An asparagine flanked by prolines, in a loop of the bacterial [ribosomal protein bS18]-alanine N-acetyltransferase, sat at the heart of the site covered by a designed antibody Fv. All structures and binding changes described here were computed rather than measured, and reflect how a model judged each variant's interface.

Target: MRKEDIPRASHIERLSFPNPWSSNIFSVELEKEDFAFYYVMEYQHSLVAYGGYWKIRNEAHLITFAVHPSFRRKGLGSQLLQYLLKEIEKQNLDKVTLEVRSSNSTAQKFYQESGFKRIAIRPQYYIDTNEDAIVYWKILHPPLD

Starting antibody: VH: QVQLQESGPGLVKPSETLSLTCTVSGFSVEYRDFHWVRQAPGKGLEWLGVIYKLGYTYYNTPFTSRLTISVDTSKNQFSLKLSSVTAADTAVYYCARSDRGVIEHWGQGTLVTVSS VL: EIVLTQSPDFQSVTPKEKVTITCRASQSIDDYLHWYQQKPDQSPKLLIKHANKLQSGIPSRFSGSGSGTDFTLTINSLEAEDAATYYCQQNYSSPFTFGQGTKLEIK

The predicted pose of the binder on its target:
């Protein structure tokens, strides 16, 4: 993700999250070059998805992941996620972790189909709905010798 | 039921370090963002800074040299240290929790008086 | 730094009247403007986020409007329990900032 991508990413953010980041917050995230990594996906010359993770010790924490509502159910989310996982593997990280709302069965199915496993529940994680977060992990392994 | 509770000395001498803790109950401090906000008697709210879930901090400009915000995951607490205090630092101090930058939960606040 | 200027600073109001409080930002902040209520000797409470989204559990007599630089909090029929100080706050850019507050009293 580059600074010129922020306006289009911010538009998707506003369609995707109840507490969307502002364009300024996206700019600040791009300045965290040591540990924060953000990527975009273009489809037919339009920015249609973005995602990013933070590197914490030997783990990648998926911070945001969104596909424009009009471009969902086209496999674009899976393509972007596989790209992120490939970049994470290049950094020799042990696992990828994320949180999703317990009510968001669509996202949970998406991550399960991508090889993530349900590991834990964080009670009352989402302030607005007082809803639990479901914690998912995907363990990354080097090829077995 | 209180999920955020400030604690610390109610009286601090000028030039010393103000030190407060926020004890979190009902959920873990890990992977969450926390703020400190203060209010001088009869005055408005003043944002001091934030600690993000990775331990990354951002302080309001007047406090960058004096303020430290930190987290202790073993005690489920986060803390504030403000060095070289003066009478102008007398205030009620609030800890608060945000979700994606929106402050949605507040502690009850604790008064700190800076006086000899 | 983004300065938020509220108006009025103080207002004495009769119950059941409509009350309007304004907040002006020193630059465009889109809808990244939030309203808090603080009753005497209490902590602040989030009323409205993103200019016009009423928080769960907040009475429907509260509403918000505006975008860019000019924002309004409205209480359509003031109740005695609404006597408080009201703050606008922006999270468009760090540092986050609050307005100076508007104190409402009951006549």
């Amino acid at each position: 993700m580059r600074k010129e991508d922020i306006p289009r990413a911010s538009h998707i953010e506003r369609l995707s999250f109840p507490n969307p980041w502002s364009s300024n917050i996206f700019s600040v995230e791009l300045e965290k070059e040591d540990f924060a990594f953000y990527y975009v996906m273009e489809y037919q010359h339009s920015l249609v998805a973005y995602g990013g993770y933070w590197k914490i010790r030997n783990e990648a924490h998926l911070i945001t992941f969104a596909v424009h509502p009009s471009f969902r159910r086209k496999g674009l989310g899976s393509q972007l996620l596989q790209y992120l996982l490939k970049e994470i593997e290049k950094q020799n990280l042990d696992k990828v972790t994320l949180e999703v709302r317990s009510s968001n069965s669509t996202a949970q199915k998406f991550y399960q189909e991508s090889g993530f496993k349900r590991i834990a529940i964080r009670p009352q994680y989402y302030i607005d709905t007082n809803e639990d977060a479901i914690v998912y992990w995907k363990i990354l392994h080097p090829p077995l010798d | 039921q209180v999920q955020l509770q400030e604690s610390g000395p109610g009286l601090v001498k000028p030039s010393e370090t103000l030190s407060l803790t926020c004890t979190v109950s009902g959920f873990s401090v890990e992977y969450r963002d926390f703020h400190w906000v203060r209010q001088a008697p009869g005055k408005g709210l003043e944002w001091l800074g934030v600690i993000y879930k990775l331990g990354y901090t951002y302080y309001n400009t007047p406090f960058t040299s004096r303020l430290t915000i930190s987290v202790d995951t073993s005690k489920n607490q986060f803390s504030l240290k403000l060095s070289s205090v003066t009478a102008a630092d007398t205030a009620v101090y609030y800890c608060a929790r945000s979700d994606r930058g929106v402050i949605e939960h507040w502690g009850q606040g604790t008064l700190v008086t800076v006086s000899s | 730094e983004i300065v938020l200027t509220q108006s009025p600073d103080f207002q004495s109001v009769t119950p059941k009247e409509k009350v309007t409080i304004t907040c002006r930002a020193s630059q465009s902040i889109d809808d990244y403007l939030h309203w808090y209520q603080q009753k005497p000797d209490q902590s602040p409470k989030l009323l409205i986020k993103h200019a016009n989204k009423l928080q769960s559990g907040i009475p429907s007599r509260f509403s918000g409007s505006g975008s860019g630089t000019d924002f309004t909090l409205t209480i359509n029929s003031l109740e005695a329990e609404d006597a408080a100080t009201y703050y606008c706050q922006q999270n468009y850019s760090s540092p986050f900032t609050f307005g100076q507050g508007t104190k409402l009293e009951i006549k």

Antibody residues carry H: or L: for the heavy or light chain, target residues have no prefix, and numbering is sequential along each chain.

The asparagine was Asn19, and its loop lay between CDR-H3 and the light chain. CDR-H1 and CDR-H3 met another loop around Tyr125 and Ile127, while CDR-H2 rested near Trp54.

Round 1 introduced H:Arg32Gln and L:Ser94Tyr, and the modelled interface improved. In CDR-H1, arginine had simply leaned on Tyr125, whereas glutamine also hydrogen-bonded to its backbone. In CDR-L3, serine had hardly reached Asn24, while the larger tyrosine lay against Ile25 and Val28, a nonpolar patch of helix suited to an aromatic ring. Either could have helped, and both entered the working design, the baseline for the next comparison.

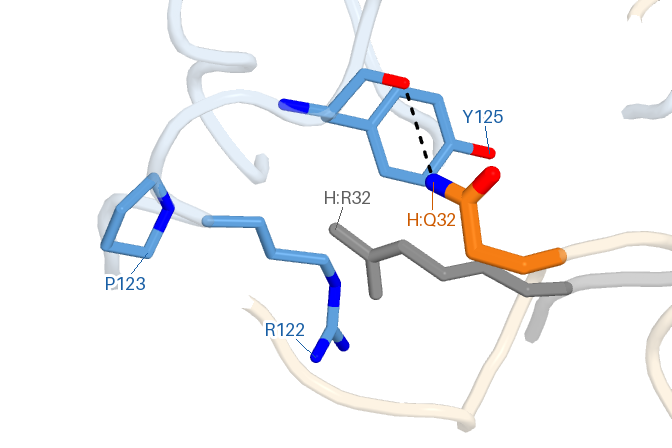
H:Arg32Gln beside Arg122, Pro123 and Tyr125, with the old side chain gray, the new one orange and target residues blue. Here and below, any dashes link polar atoms that lie close in one sampled model; the text counts only contacts that most of the models share.

Round 2 combined H:Asp99Ser with L:Tyr32Phe, for a predicted gain. In CDR-H3, serine gave up the aspartate's side-chain hydrogen bond to Asn19, kept the backbone one and touched Ile127. In CDR-L1, removing the hydroxyl cost hydrogen bonds to Arg14 and the Trp21 backbone, but the ring now packed against Arg14 and Pro20 as well as Trp21 and Ser22. Nearby, L:Asp30 gained a salt bridge to Arg14. The new contacts may have outweighed the lost bonds, and both mutations were kept.

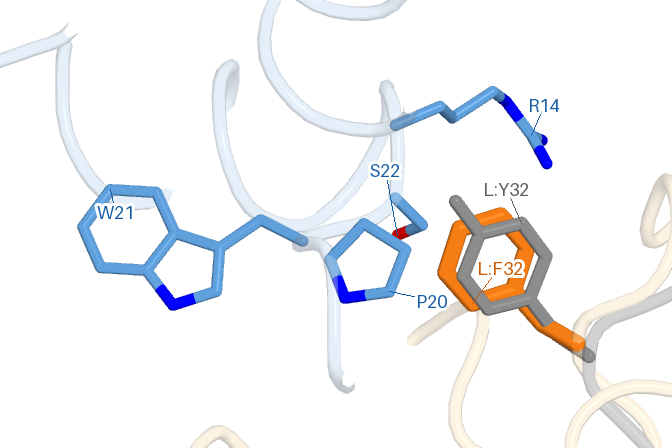
L:Tyr32Phe with Arg14, Pro20, Trp21 and Ser22.

In round 3, H:Arg100His with L:Phe96Leu ranked lower. The CDR-H3 arginine had formed a salt bridge with Glu13 while lying along Phe17, Asn19 and Trp21. Histidine, shorter and mostly neutral, retained Trp21 and a hydrogen bond to the Asn19 backbone but lost the bridge. In CDR-L3, leucine lost a faint contact with Ile25, and neighboring L:Tyr94 came off Val28. The missing charge pair was a plausible cause, and neither mutation was kept.

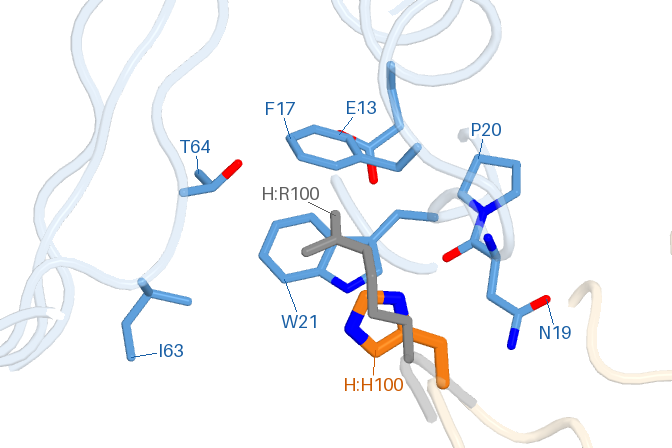
H:Arg100His among Glu13, Phe17, Asn19 and Trp21.

Round 4 tried H:Val102Ile, L:Phe32Pro and L:Tyr92Phe, and the modelled interface deteriorated sharply. The original residues had lined the target from Asn19 to Asn24. The variant could not be placed reliably, leaving no new contacts to interpret, and was discarded. Proline was a reasonable suspect, since it removed the ring against Pro20 and Trp21 and would constrain the backbone, but its effect was not isolated.

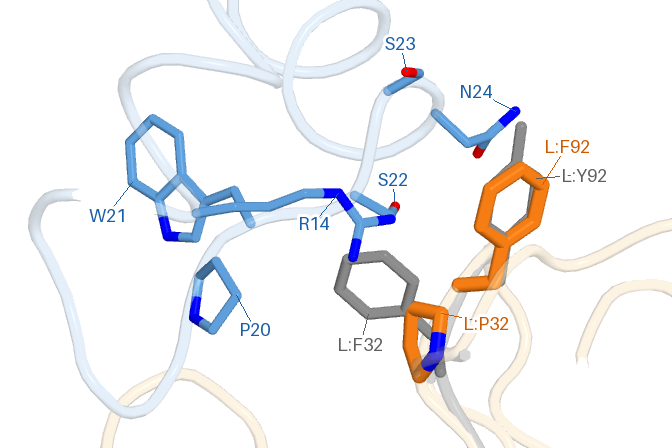
L:Tyr92Phe and L:Phe32Pro overlaid on the earlier pose, near Arg14, Pro20, Trp21, Ser22 and Asn24.

H:Tyr56Asp and H:Arg100Ile, in round 5, were strongly disfavored by the calculation. The CDR-H2 tyrosine had rested on Phe35 and Trp54, and isoleucine had no charge with which to replace arginine's bridge to Glu13. No dependable complex emerged to show which change mattered, and the working design stood.

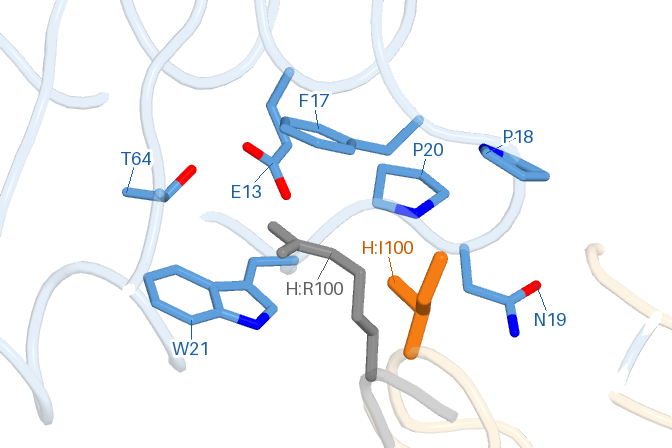
H:Arg100Ile superimposed on the earlier pose, with Glu13, Phe17, Asn19 and Trp21.

Round 6 paired H:Phe27Tyr with H:Tyr56Thr, and the modelled interaction got weaker. In CDR-H1, either ring only grazed Pro123 and Gln124. The clearer difference was in CDR-H2, where the small threonine scarcely reached Lys32, Phe35 or Trp54. Giving up aromatic packing with nothing in exchange may explain the result. Both were dropped.

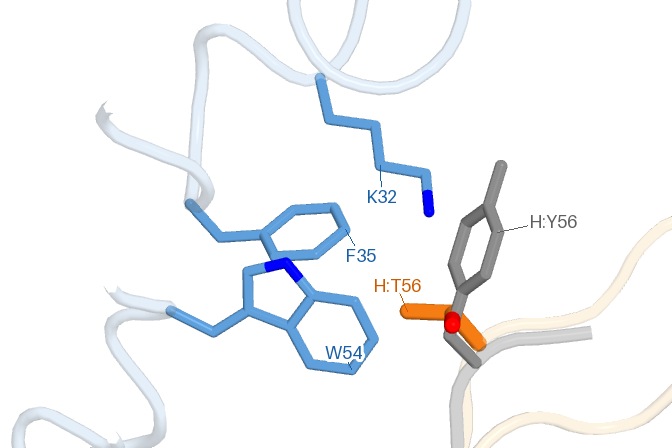
H:Tyr56Thr beside Lys32, Phe35 and Trp54.

Round 7 brought H:Tyr31Phe, H:Ser98Gly and L:Tyr92His, and a predicted loss. Phenylalanine preserved the CDR-H1 contacts with Arg122 and Tyr125. Histidine held Ser22 but no longer covered Asn24, and glycine lost a marginal contact with Ile127. H:Arg100 also let go of Phe17 and its bond to the Asn19 backbone, perhaps because glycine loosened CDR-H3. None was carried forward.

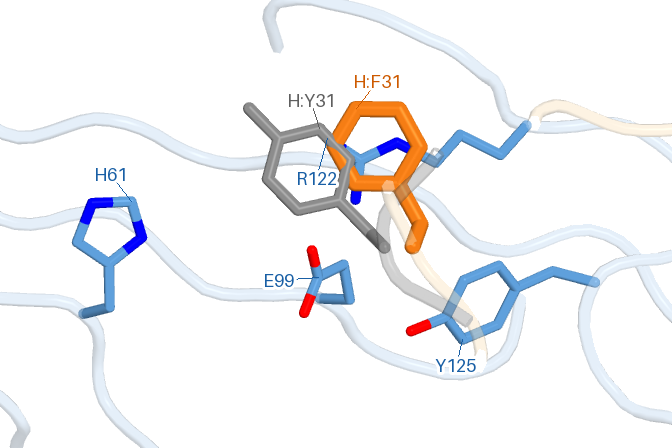
H:Tyr31Phe with the target's His61, Glu99, Arg122 and Tyr125.

With H:Tyr56Asn and L:Lys49Arg, round 8 ranked far lower. Asparagine still touched Phe35 and Trp54, though it offered less surface than a ring. The framework lysine had hydrogen-bonded to Asn19, whereas the bulkier arginine turned to the Pro18 backbone. Elsewhere, H:Gln32 lost its bond to Tyr125 and H:Arg100 left Phe17. A new salt bridge between H:Glu30 and Arg57 apparently could not compensate, and the pair was set aside.

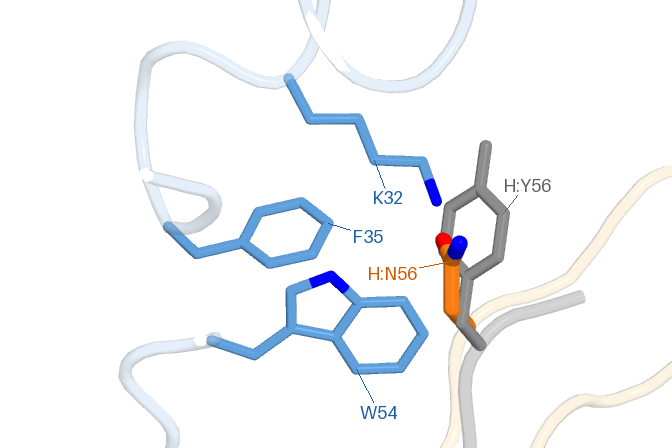
H:Tyr56Asn near Lys32, Phe35 and Trp54.

Round 9 tested H:Arg100Trp and H:His105Ile, both in CDR-H3, and the modelled interface deteriorated. Tryptophan packed against Asn19, Trp21 and Ile63, and isoleucine settled on Ile127, which histidine had only brushed. The Glu13 salt bridge and arginine's bond to the Asn19 backbone were gone, however, suggesting that nonpolar bulk was a poor substitute. The working design was unchanged.

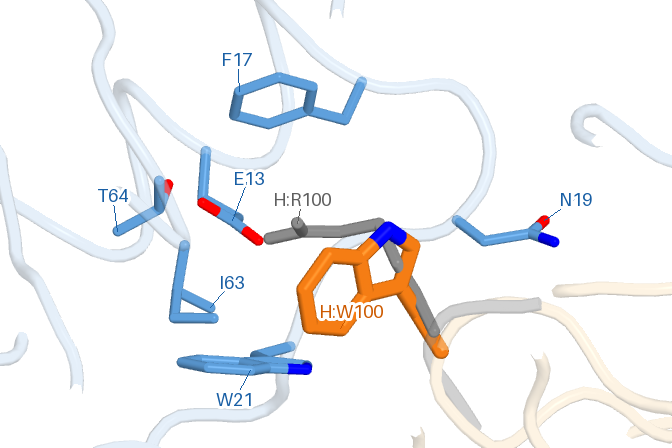
H:Arg100Trp among Glu13, Phe17, Asn19, Trp21 and Ile63.

In round 10, H:Tyr31Phe and H:Ser99Gly left the ranking about level. Phenylalanine stayed against Arg122 and Tyr125, though the backbone hydrogen bond to Tyr125 disappeared. Glycine lost Ile127 but still bonded to Asn19 through its backbone, which requires no side chain. Neither the tyrosine hydroxyl nor the serine side chain seemed essential, but with no predicted gain the mutations were not adopted.

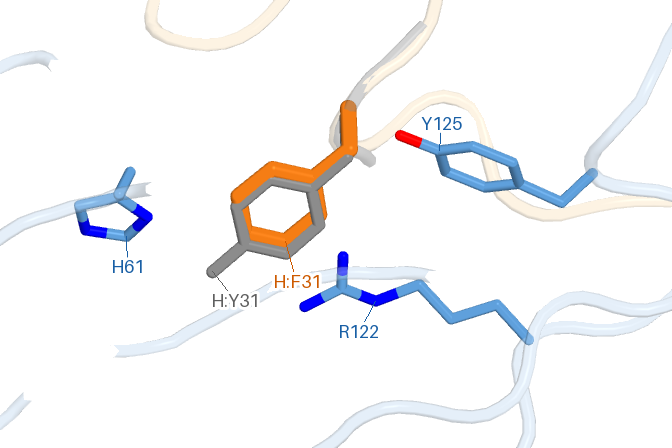
H:Tyr31Phe beside His61, Arg122 and Tyr125.

Round 11 combined H:Tyr56Asp, H:Ser99Asp and H:Glu104Gln, and the modelled interaction got stronger. H:Asp56 left Phe35 but kept Trp54 and formed a salt bridge with Lys32, despite the like charge of nearby Glu29. That bridge was something neither threonine nor asparagine could offer. In CDR-H3, the restored H:Asp99 bonded to Asn19 through its side chain, while H:Gln104 gave up its Asn19 bond and stayed on Ile127.

The L:Asp30 bridge to Arg14 and the H:Arg100 bond to the Asn19 backbone were lost along the way. All three mutations joined the working design, with no way to divide the credit. Since H:Tyr56Asp was acceptable here, H:Arg100Ile became the likelier culprit in round 5.

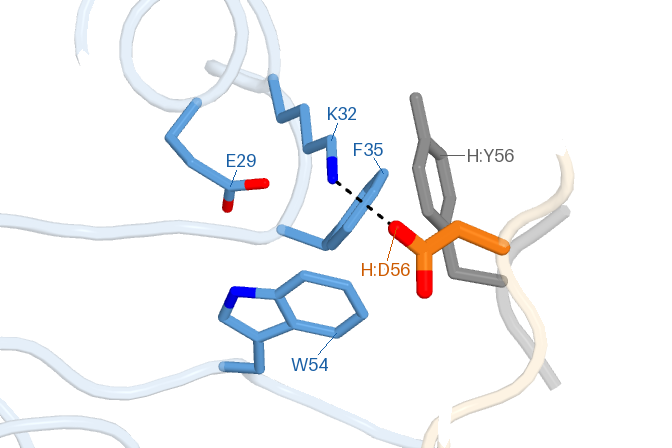
H:Tyr56Asp with Glu29, Lys32, Phe35 and Trp54.

Round 12 made H:Arg100Leu and L:Tyr92Thr, at a large predicted loss. The model found no convincing placement for this variant, so any explanation rested on the old contacts. Leucine could not pair with Glu13, and threonine was probably too small to cover Ser22 and Asn24 as tyrosine had. Neither was retained.

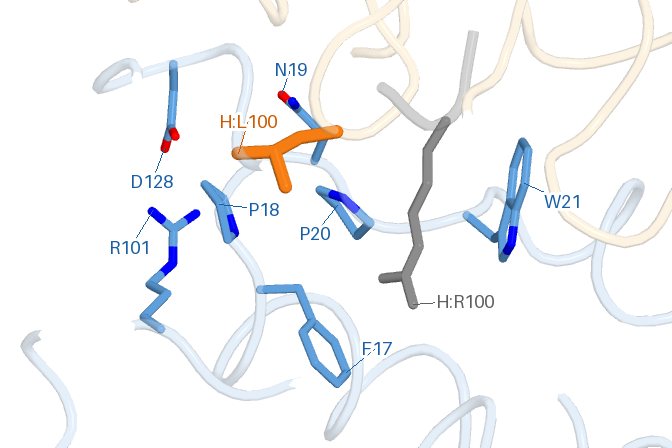
H:Arg100Leu overlaid on the earlier pose, near Phe17, Asn19, Trp21 and Asp128.

The round 13 mutations, H:Leu54Val and L:Tyr92His, were disfavored by the calculation. In CDR-H2, the shorter valine kept Trp54 and Ile56 but fell short of His61. Histidine again held Ser22 and lost Asn24. Fresh contacts elsewhere, including H:Tyr52 against Trp54, seemingly did not make up for the shorter reach, and both mutations were dropped.

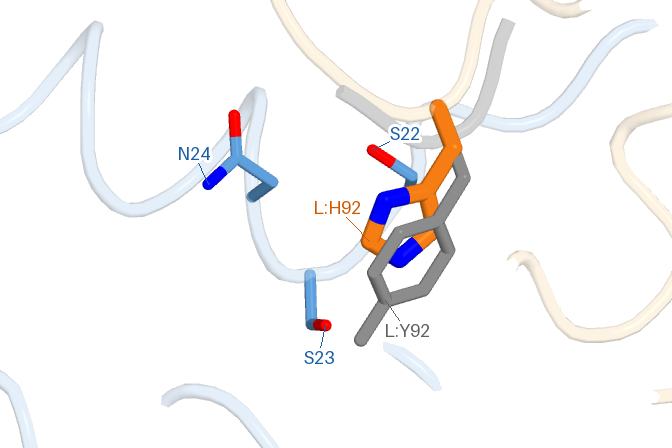
L:Tyr92His beside Ser22, Ser23 and Asn24.

Round 14 tried L:Phe32Tyr with L:Tyr92Arg, and the modelled interaction became much weaker. The original rings had together covered Pro20, Trp21, Ser22 and Asn24, but the variant's position was too uncertain for a comparison. Because L:Tyr32 had been accommodated in the starting antibody, suspicion fell more on the flexible, charged arginine. The pair was rejected.

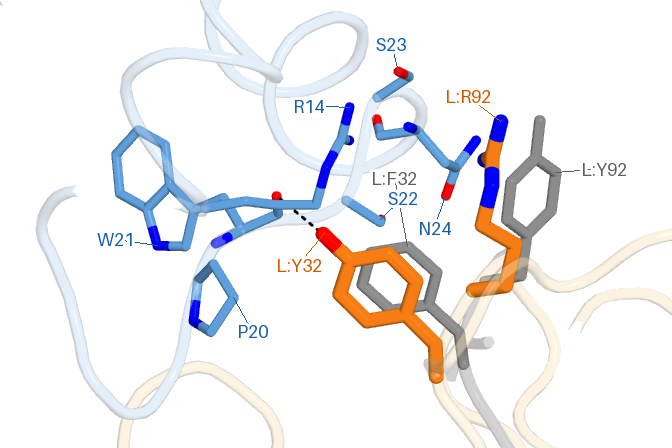
L:Phe32Tyr and L:Tyr92Arg superimposed on the earlier pose, with Arg14, Pro20, Trp21, Ser22 and Asn24.

The best design overall was the one from round 11. It ranked far higher than the start, with moderate confidence in its predicted interface. It carried H:Arg32Gln, H:Tyr56Asp, H:Glu104Gln, L:Tyr32Phe and L:Ser94Tyr, while H:99 had returned to aspartate.

Final antibody: VH: QVQLQESGPGLVKPSETLSLTCTVSGFSVEYQDFHWVRQAPGKGLEWLGVIYKLGDTYYNTPFTSRLTISVDTSKNQFSLKLSSVTAADTAVYYCARSDRGVIQHWGQGTLVTVSS VL: EIVLTQSPDFQSVTPKEKVTITCRASQSIDDFLHWYQQKPDQSPKLLIKHANKLQSGIPSRFSGSGSGTDFTLTINSLEAEDAATYYCQQNYSYPFTFGQGTKLEIK

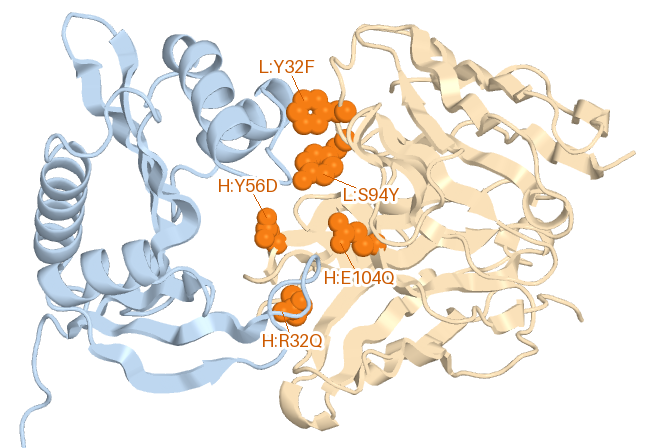
The whole final complex, with the target pale blue, the antibody pale orange and side chains that differ from the start as orange spheres.

The predictions favored a binder that surrounded Asn19 with hydrogen-bonding partners, here H:Asp99 and L:Lys49, and reached Glu13 with a long, positive arginine at H:100. They favored aromatic rings along the stretch from Pro20 to Val28: phenylalanine at L:32 and tyrosines at L:92 and L:94. Around Tyr125 and Ile127, the preferred design used a ring at H:31 and bonds from H:Gln32 and H:Arg97 to the target backbone. Near Trp54 it used leucine at H:54, while H:56 suited either a packing tyrosine or an aspartate paired with Lys32.

Every round changed several residues, so the cautions remain inferences. The calculation disfavored all variants that replaced H:Arg100 or L:Tyr92, along with those carrying a small neutral residue at H:56, valine at H:54, proline at L:32 or arginine at L:49.